Researcher: The target is a 3-hydroxylacyl-ACP dehydratase from Myxococcota: MSEAPPVDAGPPWPPVAELVPHEPPMLLIEAVLDWSPERARISATVRPGSPFVHEGRLEASYCLEYMAQAIAAARGLQVRLSGEPPSMGVLLGSRELRLEVESLAVGDALELVVERVYVEGKLGSYACETWRAGQRVASATINVMSASAEDLAGGEGAQSS

The starting minibinder is: MRVKFLFIFMKLKKKKKRLQNTLHFFEHDDGSKEIKVGSYAEGFSEEELEEIAKEIEEIAREIEPNAEVYAEDGKIYARVKRR

Structure prediction before any mutation:
Amino acid sequence: MSEAPPVDAGPPWPPVAELVPHEPPMLLIEAVLDWSPERARISATVRPGSPFVHEGRLEASYCLEYMAQAIAAARGLQVRLSGEPPSMGVLLGSRELRLEVESLAVGDALELVVERVYVEGKLGSYACETWRAGQRVASATINVMSASAEDLAGGEGAQSS
Amino acid sequence: MRVKFLFIFMKLKKKKKRLQNTLHFFEHDDGSKEIKVGSYAEGFSEEELEEIAKEIEEIAREIEPNAEVYAEDGKIYARVKRR
Repeated sequence: MSEAPPVDAGPPWPPVAELVPHEPPMLLIEAVLDWSPERARISATVRPGSPFVHEGRLEASYCLEYMAQAIAAARGLQVRLSGEPPSMGVLLGSRELRLEVESLAVGDALELVVERVYVEGKLGSYACETWRAGQRVASATINVMSASAEDLAGGEGAQSS
Repeated sequence: MRVKFLFIFMKLKKKKKRLQNTLHFFEHDDGSKEIKVGSYAEGFSEEELEEIAKEIEEIAREIEPNAEVYAEDGKIYARVKRR
């Protein structure tokens, strides 16, 4: 009865608060719905107390933040399951953020789908989508690079500039 | 909309003071640049937030040299000034 369940890739997955550094009200994602090393589905709801909501609406460009937190959760779960030391991710950017709507409403239930499509060294690339009521409302390719606290602090005053 | 972006998340927590900020840096296809900010701050005076905004501005300028970051009404804001 008391044997620990395998931690590998199966529910129940840890709370997202344990997987990312964000805290309410900046923590936007709610639960891991499905996860593998290459793909995750993460739930969220547009909340009235969110710092990104104005007059009951969320500008659709802020779906980028939801998708970024979903990547962080997916990577945080990978790190937890692998036993590797934590690393900091630094999002580097994407050429394409596509929005199908101008805004979303408070109360909208969202599903974030993030899929790792490329990895080389510290660099990862994720195909990301935000879904509402079975329809995609946003998508982006988001590049992430792993970084340590020393990498971030040491970048100031580097020789190259 | 097609944009390039970068994301910075910063958190400070001590006693009765909490700060979380995210900055999203956008460069549109026409070359225009924009910074969008999510900000939560609790327990800081306006003067303290102004000092924090200056520190954030220094970091932001490593990414976007024309970044301006400022405090107003208990929140952190950012914008890009064209030269």

How does it sit?

Modeller: All structures and binding effects here are inferred by computation, not observed. The binder presents three strands. The first runs along target L91, G93 and S94 toward P21 and E23. The second crosses target M26, L64 and E65, and the third reaches target E59, S61 and Y62.

Researcher: What is the net effect of the binder replacements M1E+T22R+K36L?

Modeller: A predicted loss in binding, with no reliable pose. Binder T22 nestles among target M26, F52 and E65, where arginine may be too large. Leucine cannot reproduce binder K36's salt bridge to target E59 or hydrogen bond to S61. Binder M1 is peripheral, but the effects cannot be separated.

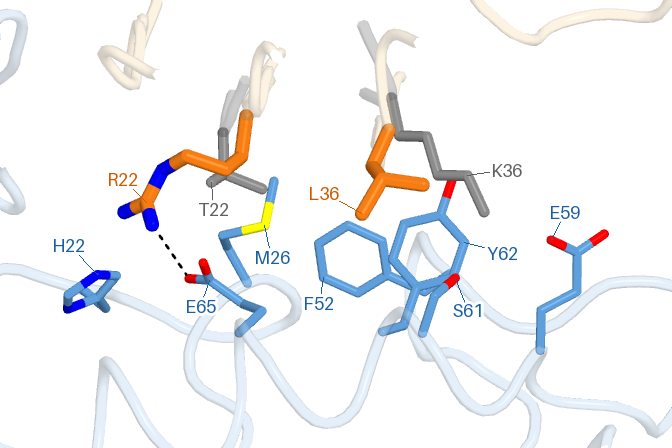
T22R and K36L near target M26, F52, E59 and E65, with old side chains gray, new ones orange and target residues blue. In every panel, a dashed line is a polar contact in that particular model; some don't hold up in repeat predictions, and the text doesn't count them.

Researcher: Is R2M+F5D+H24R a gain-of-affinity variant?

Modeller: No, predicted affinity falls and the placement is uncertain. Binder F5 rests against target L64, G93 and S94, where burying aspartate could be costly. Arginine may also fit poorly where binder H24 hydrogen-bonds to target E65.

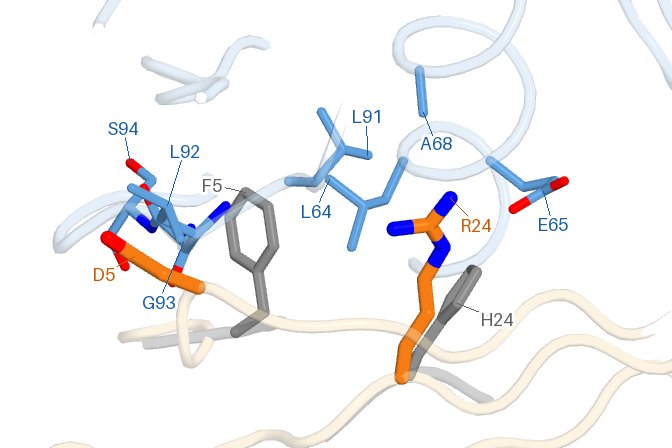
F5D and H24R, overlaid on the earlier pose, near target L64, E65, G93 and S94.

Researcher: True or false: Q20R+E62L changes binding very little.

Modeller: False; predicted binding deteriorates sharply, leaving no trustworthy pose. Binder Q20 hydrogen-bonds to the backbone of target E23 and lies against M26, a fit arginine may disrupt. Binder E62, in a helix, only grazes the target, so it is the less likely cause.

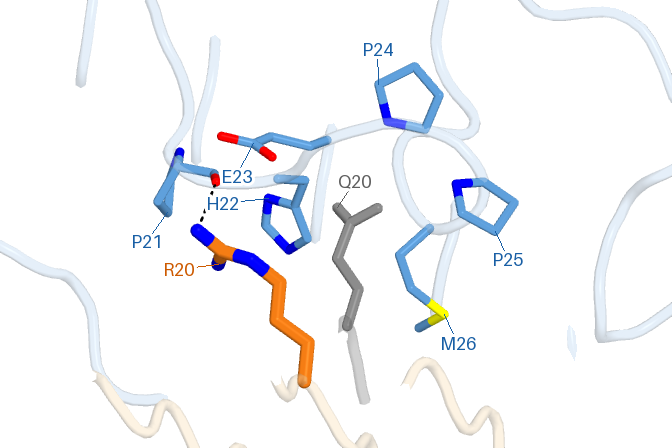
Q20R near target E23, P24 and M26.

Researcher: Tighter or looser after F5L+E62D?

Modeller: Neither, really, in the prediction, so the starting design remains the current lead. Binder L5 only brushes target L92, binder F26 leaves target L64, and binder D62 makes no lasting contact. These losses do not explain the level result.

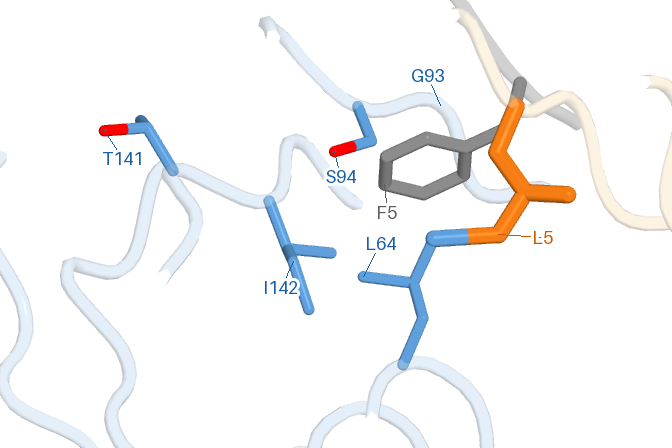
F5L near target L64, G93 and S94.

Researcher: Tell me plainly whether N21A+V37T helps or harms.

Modeller: It helps greatly in the prediction and becomes the current lead. Binder position 37, on the third strand, goes from skimming target Y62 to hydrogen-bonding with it through the backbone. Position 21 stays marginal to target M26, and binder F7 leaves target E65. Better seating of the strand is plausible, though neither replacement is isolated.

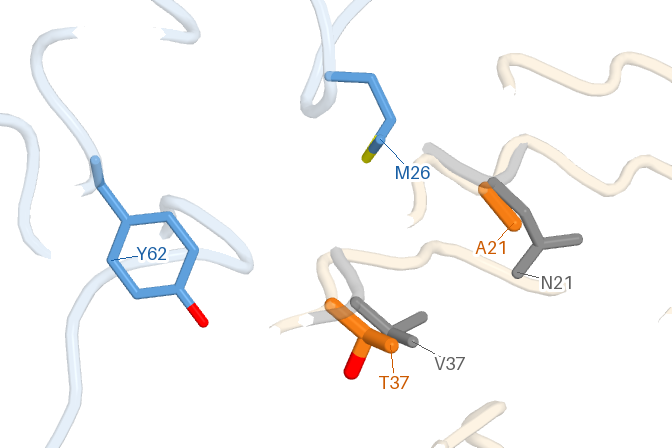
V37T and N21A near target M26 and Y62.

Researcher: Evaluate F9P+Q20M+E62G against the current lead.

Modeller: It is predicted to underperform. Proline loses binder F9's contact with target P21 and H22, while binder M20 keeps its packing but cannot hydrogen-bond to target E23 as glutamine does. The pose shifts, and binder F5 and K11 lose hydrogen bonds to the target backbone. Binder position 62 stays clear of the target.

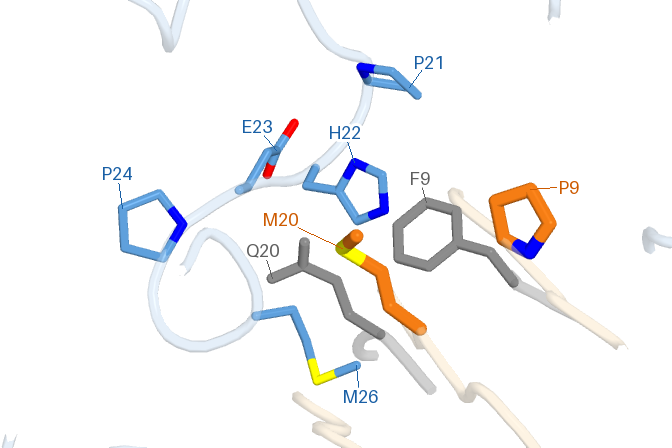
Q20M and F9P near target P21, H22, E23 and M26.

Researcher: What is the net effect of R2H+I8T+K36M?

Modeller: A large predicted loss, without a dependable pose. Binder R2 and I8 hardly reach the target, whereas K36 pairs with target E59. Methionine has similar length but no charge, so that pairing is the likeliest casualty.

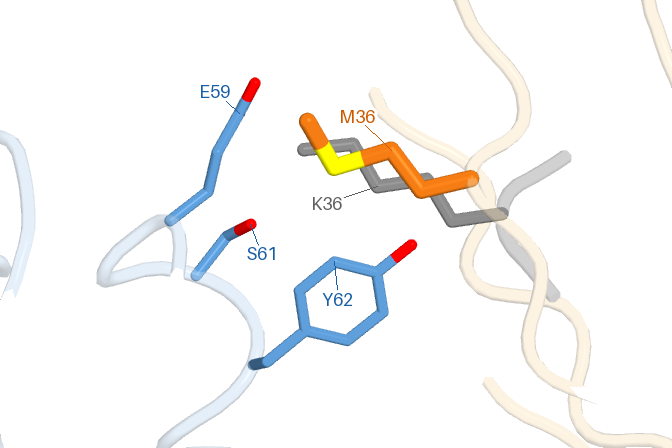
K36M near target E59, S61 and Y62.

Researcher: Does V3H+Q20M+T22I gain affinity?

Modeller: No, predicted affinity drops steeply and the docking is unresolved. Histidine puts a polar ring where binder V3 meets target L97. The other replacements remove polar groups from the second strand, beside target E23 and E65, which may need polar partners.

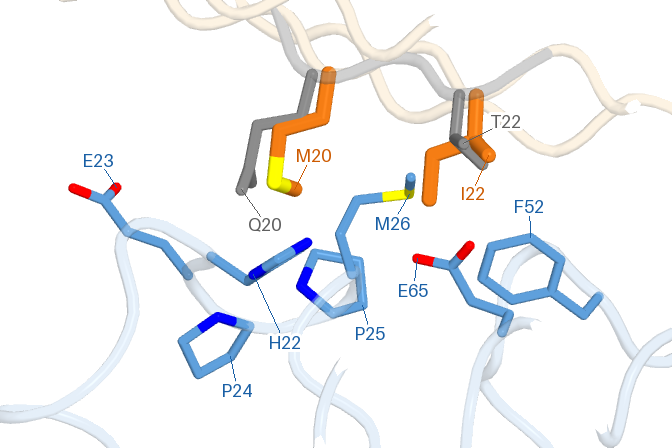
Q20M and T22I, overlaid on the earlier pose, near target E23, M26, F52 and E65.

Researcher: True or false: K4E+H24K+T37I leaves binding much the same.

Modeller: False; modelled binding is far weaker, with no credible pose. Binder H24 lies against target Y62 and hydrogen-bonds to E65, and flexible lysine may not stand in for its ring. Isoleucine could unsettle binder T37's backbone bond to target Y62. Binder K4 has only glancing contacts.

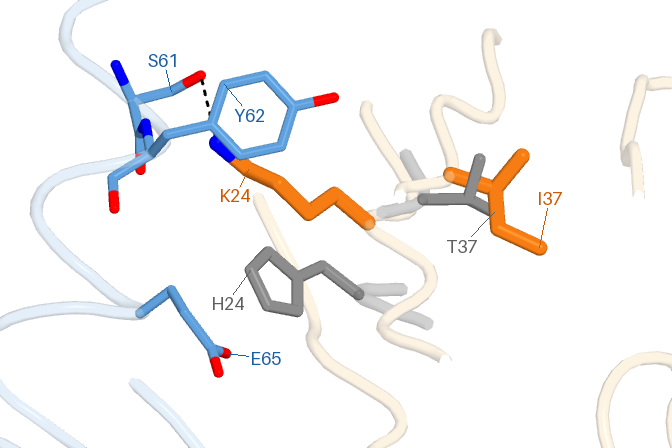
H24K and T37I near target S61, Y62 and E65.

Researcher: Tighter or looser after R2E+K4D+Q20E?

Modeller: Tighter, as predicted, making this the current lead. Binder E2 and D4 form salt bridges with target R98 and R95, replacing positive residues that make little contact. Binder E20 retains the bond to target E23's backbone, despite the neighbouring like charge. Binder F5 loses its backbone bond to target G93. Charge matching may explain the gain.

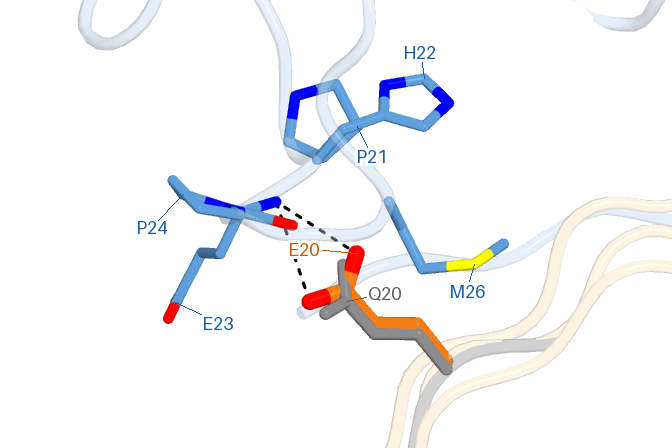
Q20E near target E23, P24 and M26.

Researcher: Does V3I+E20T+S39V help or harm?

Modeller: It harms predicted binding badly, and no pose is convincing. Threonine is probably too short for binder E20's bond to the backbone of target E23. Changes to binder V3, beside target L97, and S39, at the fringe of target M26 and P51, may contribute.

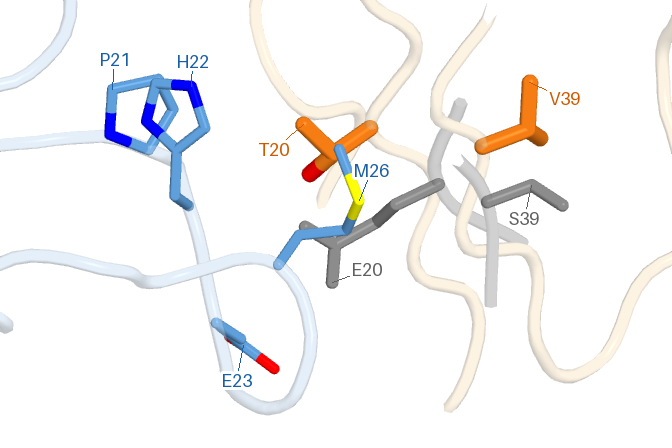
E20T and S39V near target H22, E23 and M26.

Researcher: How does D4E+L6D+F7I compare with the current lead?

Modeller: It is expected to outperform it, and takes over. Binder D6 trades leucine's contact with target L92 for a hydrogen bond to the backbone of G93. Binder I7 still meets target L64 and L91, though not A68. Both recent salt bridges disappear, so they look dispensable here; a better fit along the first strand may compensate.

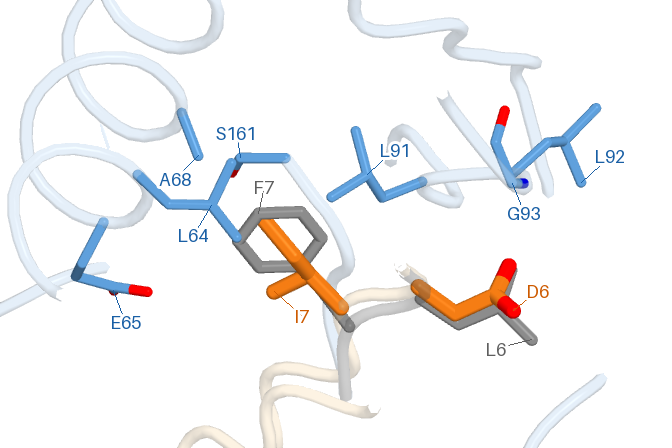
F7I and L6D near target L64, A68, L91, L92 and G93.

Researcher: What is the net effect of E4Y+F9P+K11Y?

Modeller: A large computed loss. Binder F9 now also forms a backbone bond with target Q159; proline, which lacks an amide hydrogen, loses that and the ring's packing. Binder Y11 hydrogen-bonds to target H22 but forfeits lysine's salt bridge to E23. Binder position 4 remains marginal.

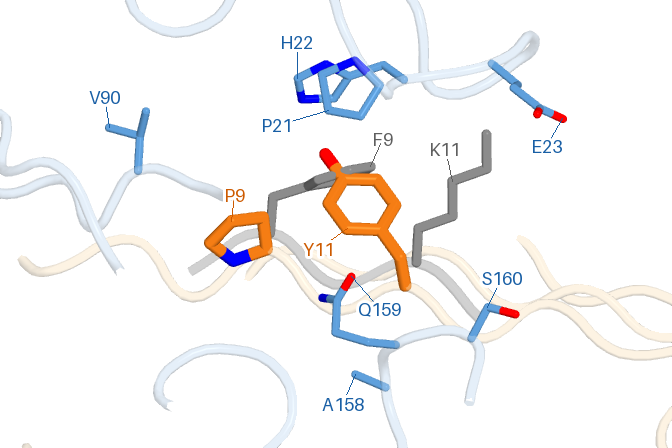
K11Y and F9P near target P21, H22, E23 and Q159.

Researcher: Is K11N+E20T a gain in affinity?

Modeller: No, predicted affinity falls a long way. Binder N11 loses the salt bridge to target E23 and the bond to P21's backbone. Binder T20 touches target M26 but loses hold of E23. Both side chains seem too short to grip this loop.

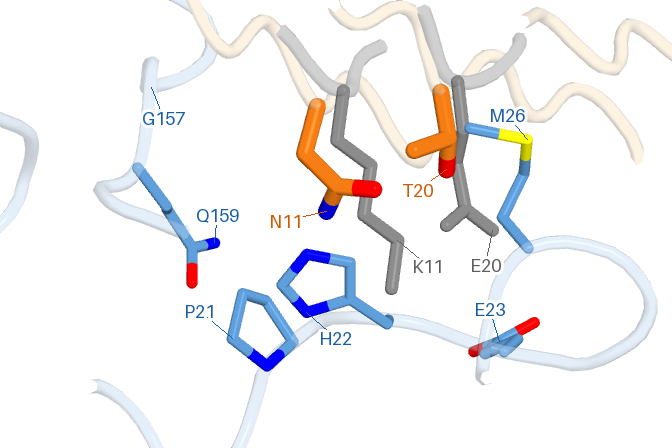
K11N and E20T near target P21, E23 and M26.

Researcher: True or false: F9P+Y40M makes little difference.

Modeller: False; predicted binding deteriorates greatly. Proline again loses binder F9's contacts with target P21, H22 and Q159. Binder M40 keeps target P25 but, unlike the broader tyrosine, misses M26. Every variant with P9 does worse, although none tests it alone.

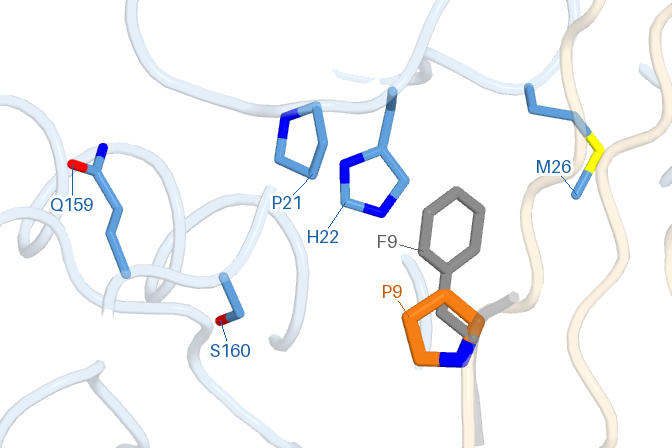
F9P near target P21, H22 and Q159.

Researcher: Tighter or looser after V3W+F26W+I59L?

Modeller: Looser, by prediction. Binder W3 reaches target L97 and L99, binder W26 adds target S61, and binder L59 grazes target E156. Yet binder F9's backbone bond to target Q159 goes, so the extra bulk may nudge the strands out of position.

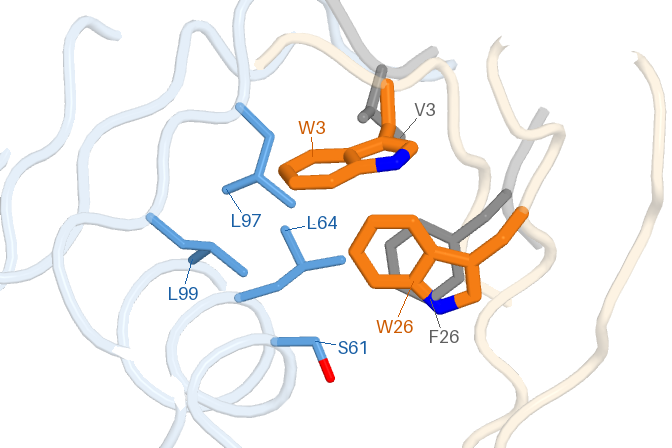
F26W and V3W near target S61, L64, L97 and L99.

Researcher: Plainly, does K11N+T22L help or harm?

Modeller: It harms predicted binding considerably. Binder N11 keeps the bond to target P21's backbone this time, but cannot form a salt bridge with E23. Leucine loses binder T22's hydrogen bond to target E65 and contact with M26. A restored salt bridge from binder E2 to target R98 apparently cannot compensate.

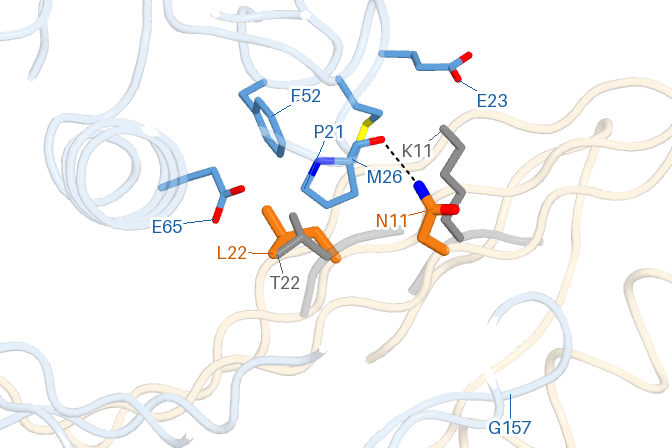
K11N and T22L near target P21, E23, M26, F52 and E65.

Researcher: Evaluate D6L+I7M+E20Q against the current lead.

Modeller: It is predicted to underperform. Binder L6 returns to target L92, giving up the hydrogen bond to G93, while binder M7 adds contact with target A68. Binder Q20 keeps its bond to target E23, but binder K11 and R18 pack less closely there. This is consistent with D6 being useful, without isolating it.

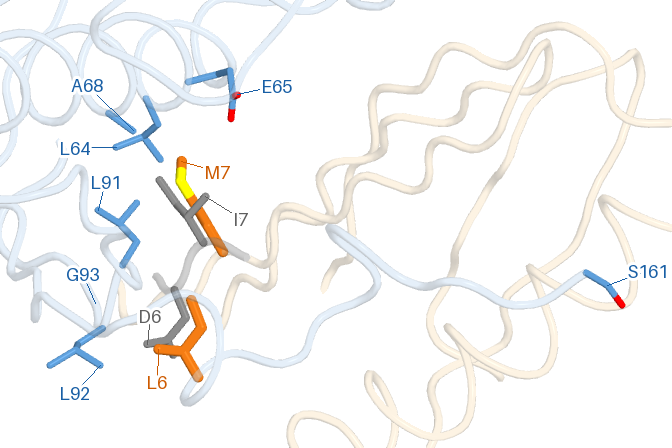
I7M and D6L near target L64, A68, L91 and G93.

Researcher: Which design is best overall?

Modeller: The current lead, carrying R2E+K4E+L6D+F7I+Q20E+N21A+V37T. It has a confidently modelled interface and is predicted to bind far better than the start.

Its sequence is: MEVEFDIIFMKLKKKKKRLEATLHFFEHDDGSKEIKTGSYAEGFSEEELEEIAKEIEEIAREIEPNAEVYAEDGKIYARVKRR

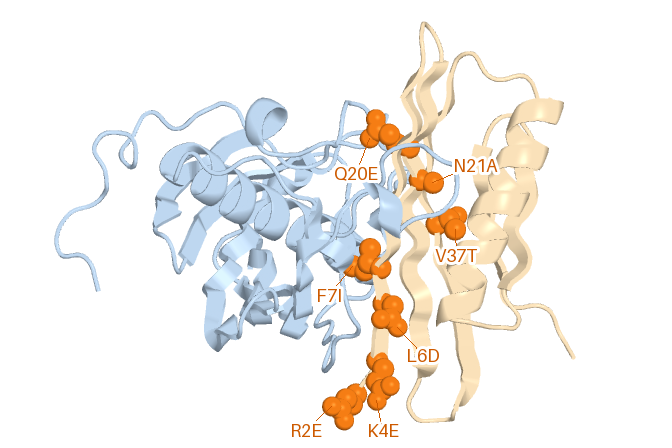
The whole final complex, with the target pale blue, the binder pale orange and side chains differing from the start as orange spheres.

Researcher: What does this target want from a binder?

Modeller: The predictions favor precise polar contacts around well-fitted hydrophobic ones, though grouped replacements leave individual preferences tentative.

On the first strand, they favor hydrophobic binder residues at 5 and 7 against target L64, aspartate at 6 for the backbone of target G93, and phenylalanine at 9 against target P21 and H22. Target E23 suits binder K11, supported by K13 and R18, plus glutamate or glutamine at binder position 20 to reach its backbone.

Small, polar binder T22 and the ring of H24 hydrogen-bond to target E65. On the third strand, binder K36 pairs with target E59, T37 bonds to target Y62, and Y40 covers target P25 and M26. Acidic residues at binder positions 2 and 4 appear compatible, but their salt bridges come and go.

The predictions argue against proline at binder position 9, aspartate at 5, uncharged residues at 11 or 36, threonine, methionine or arginine at 20, larger side chains at 22, and lysine or arginine at 24. Tryptophans at 3 and 26 add contact but, together with I59L, weaken predicted binding.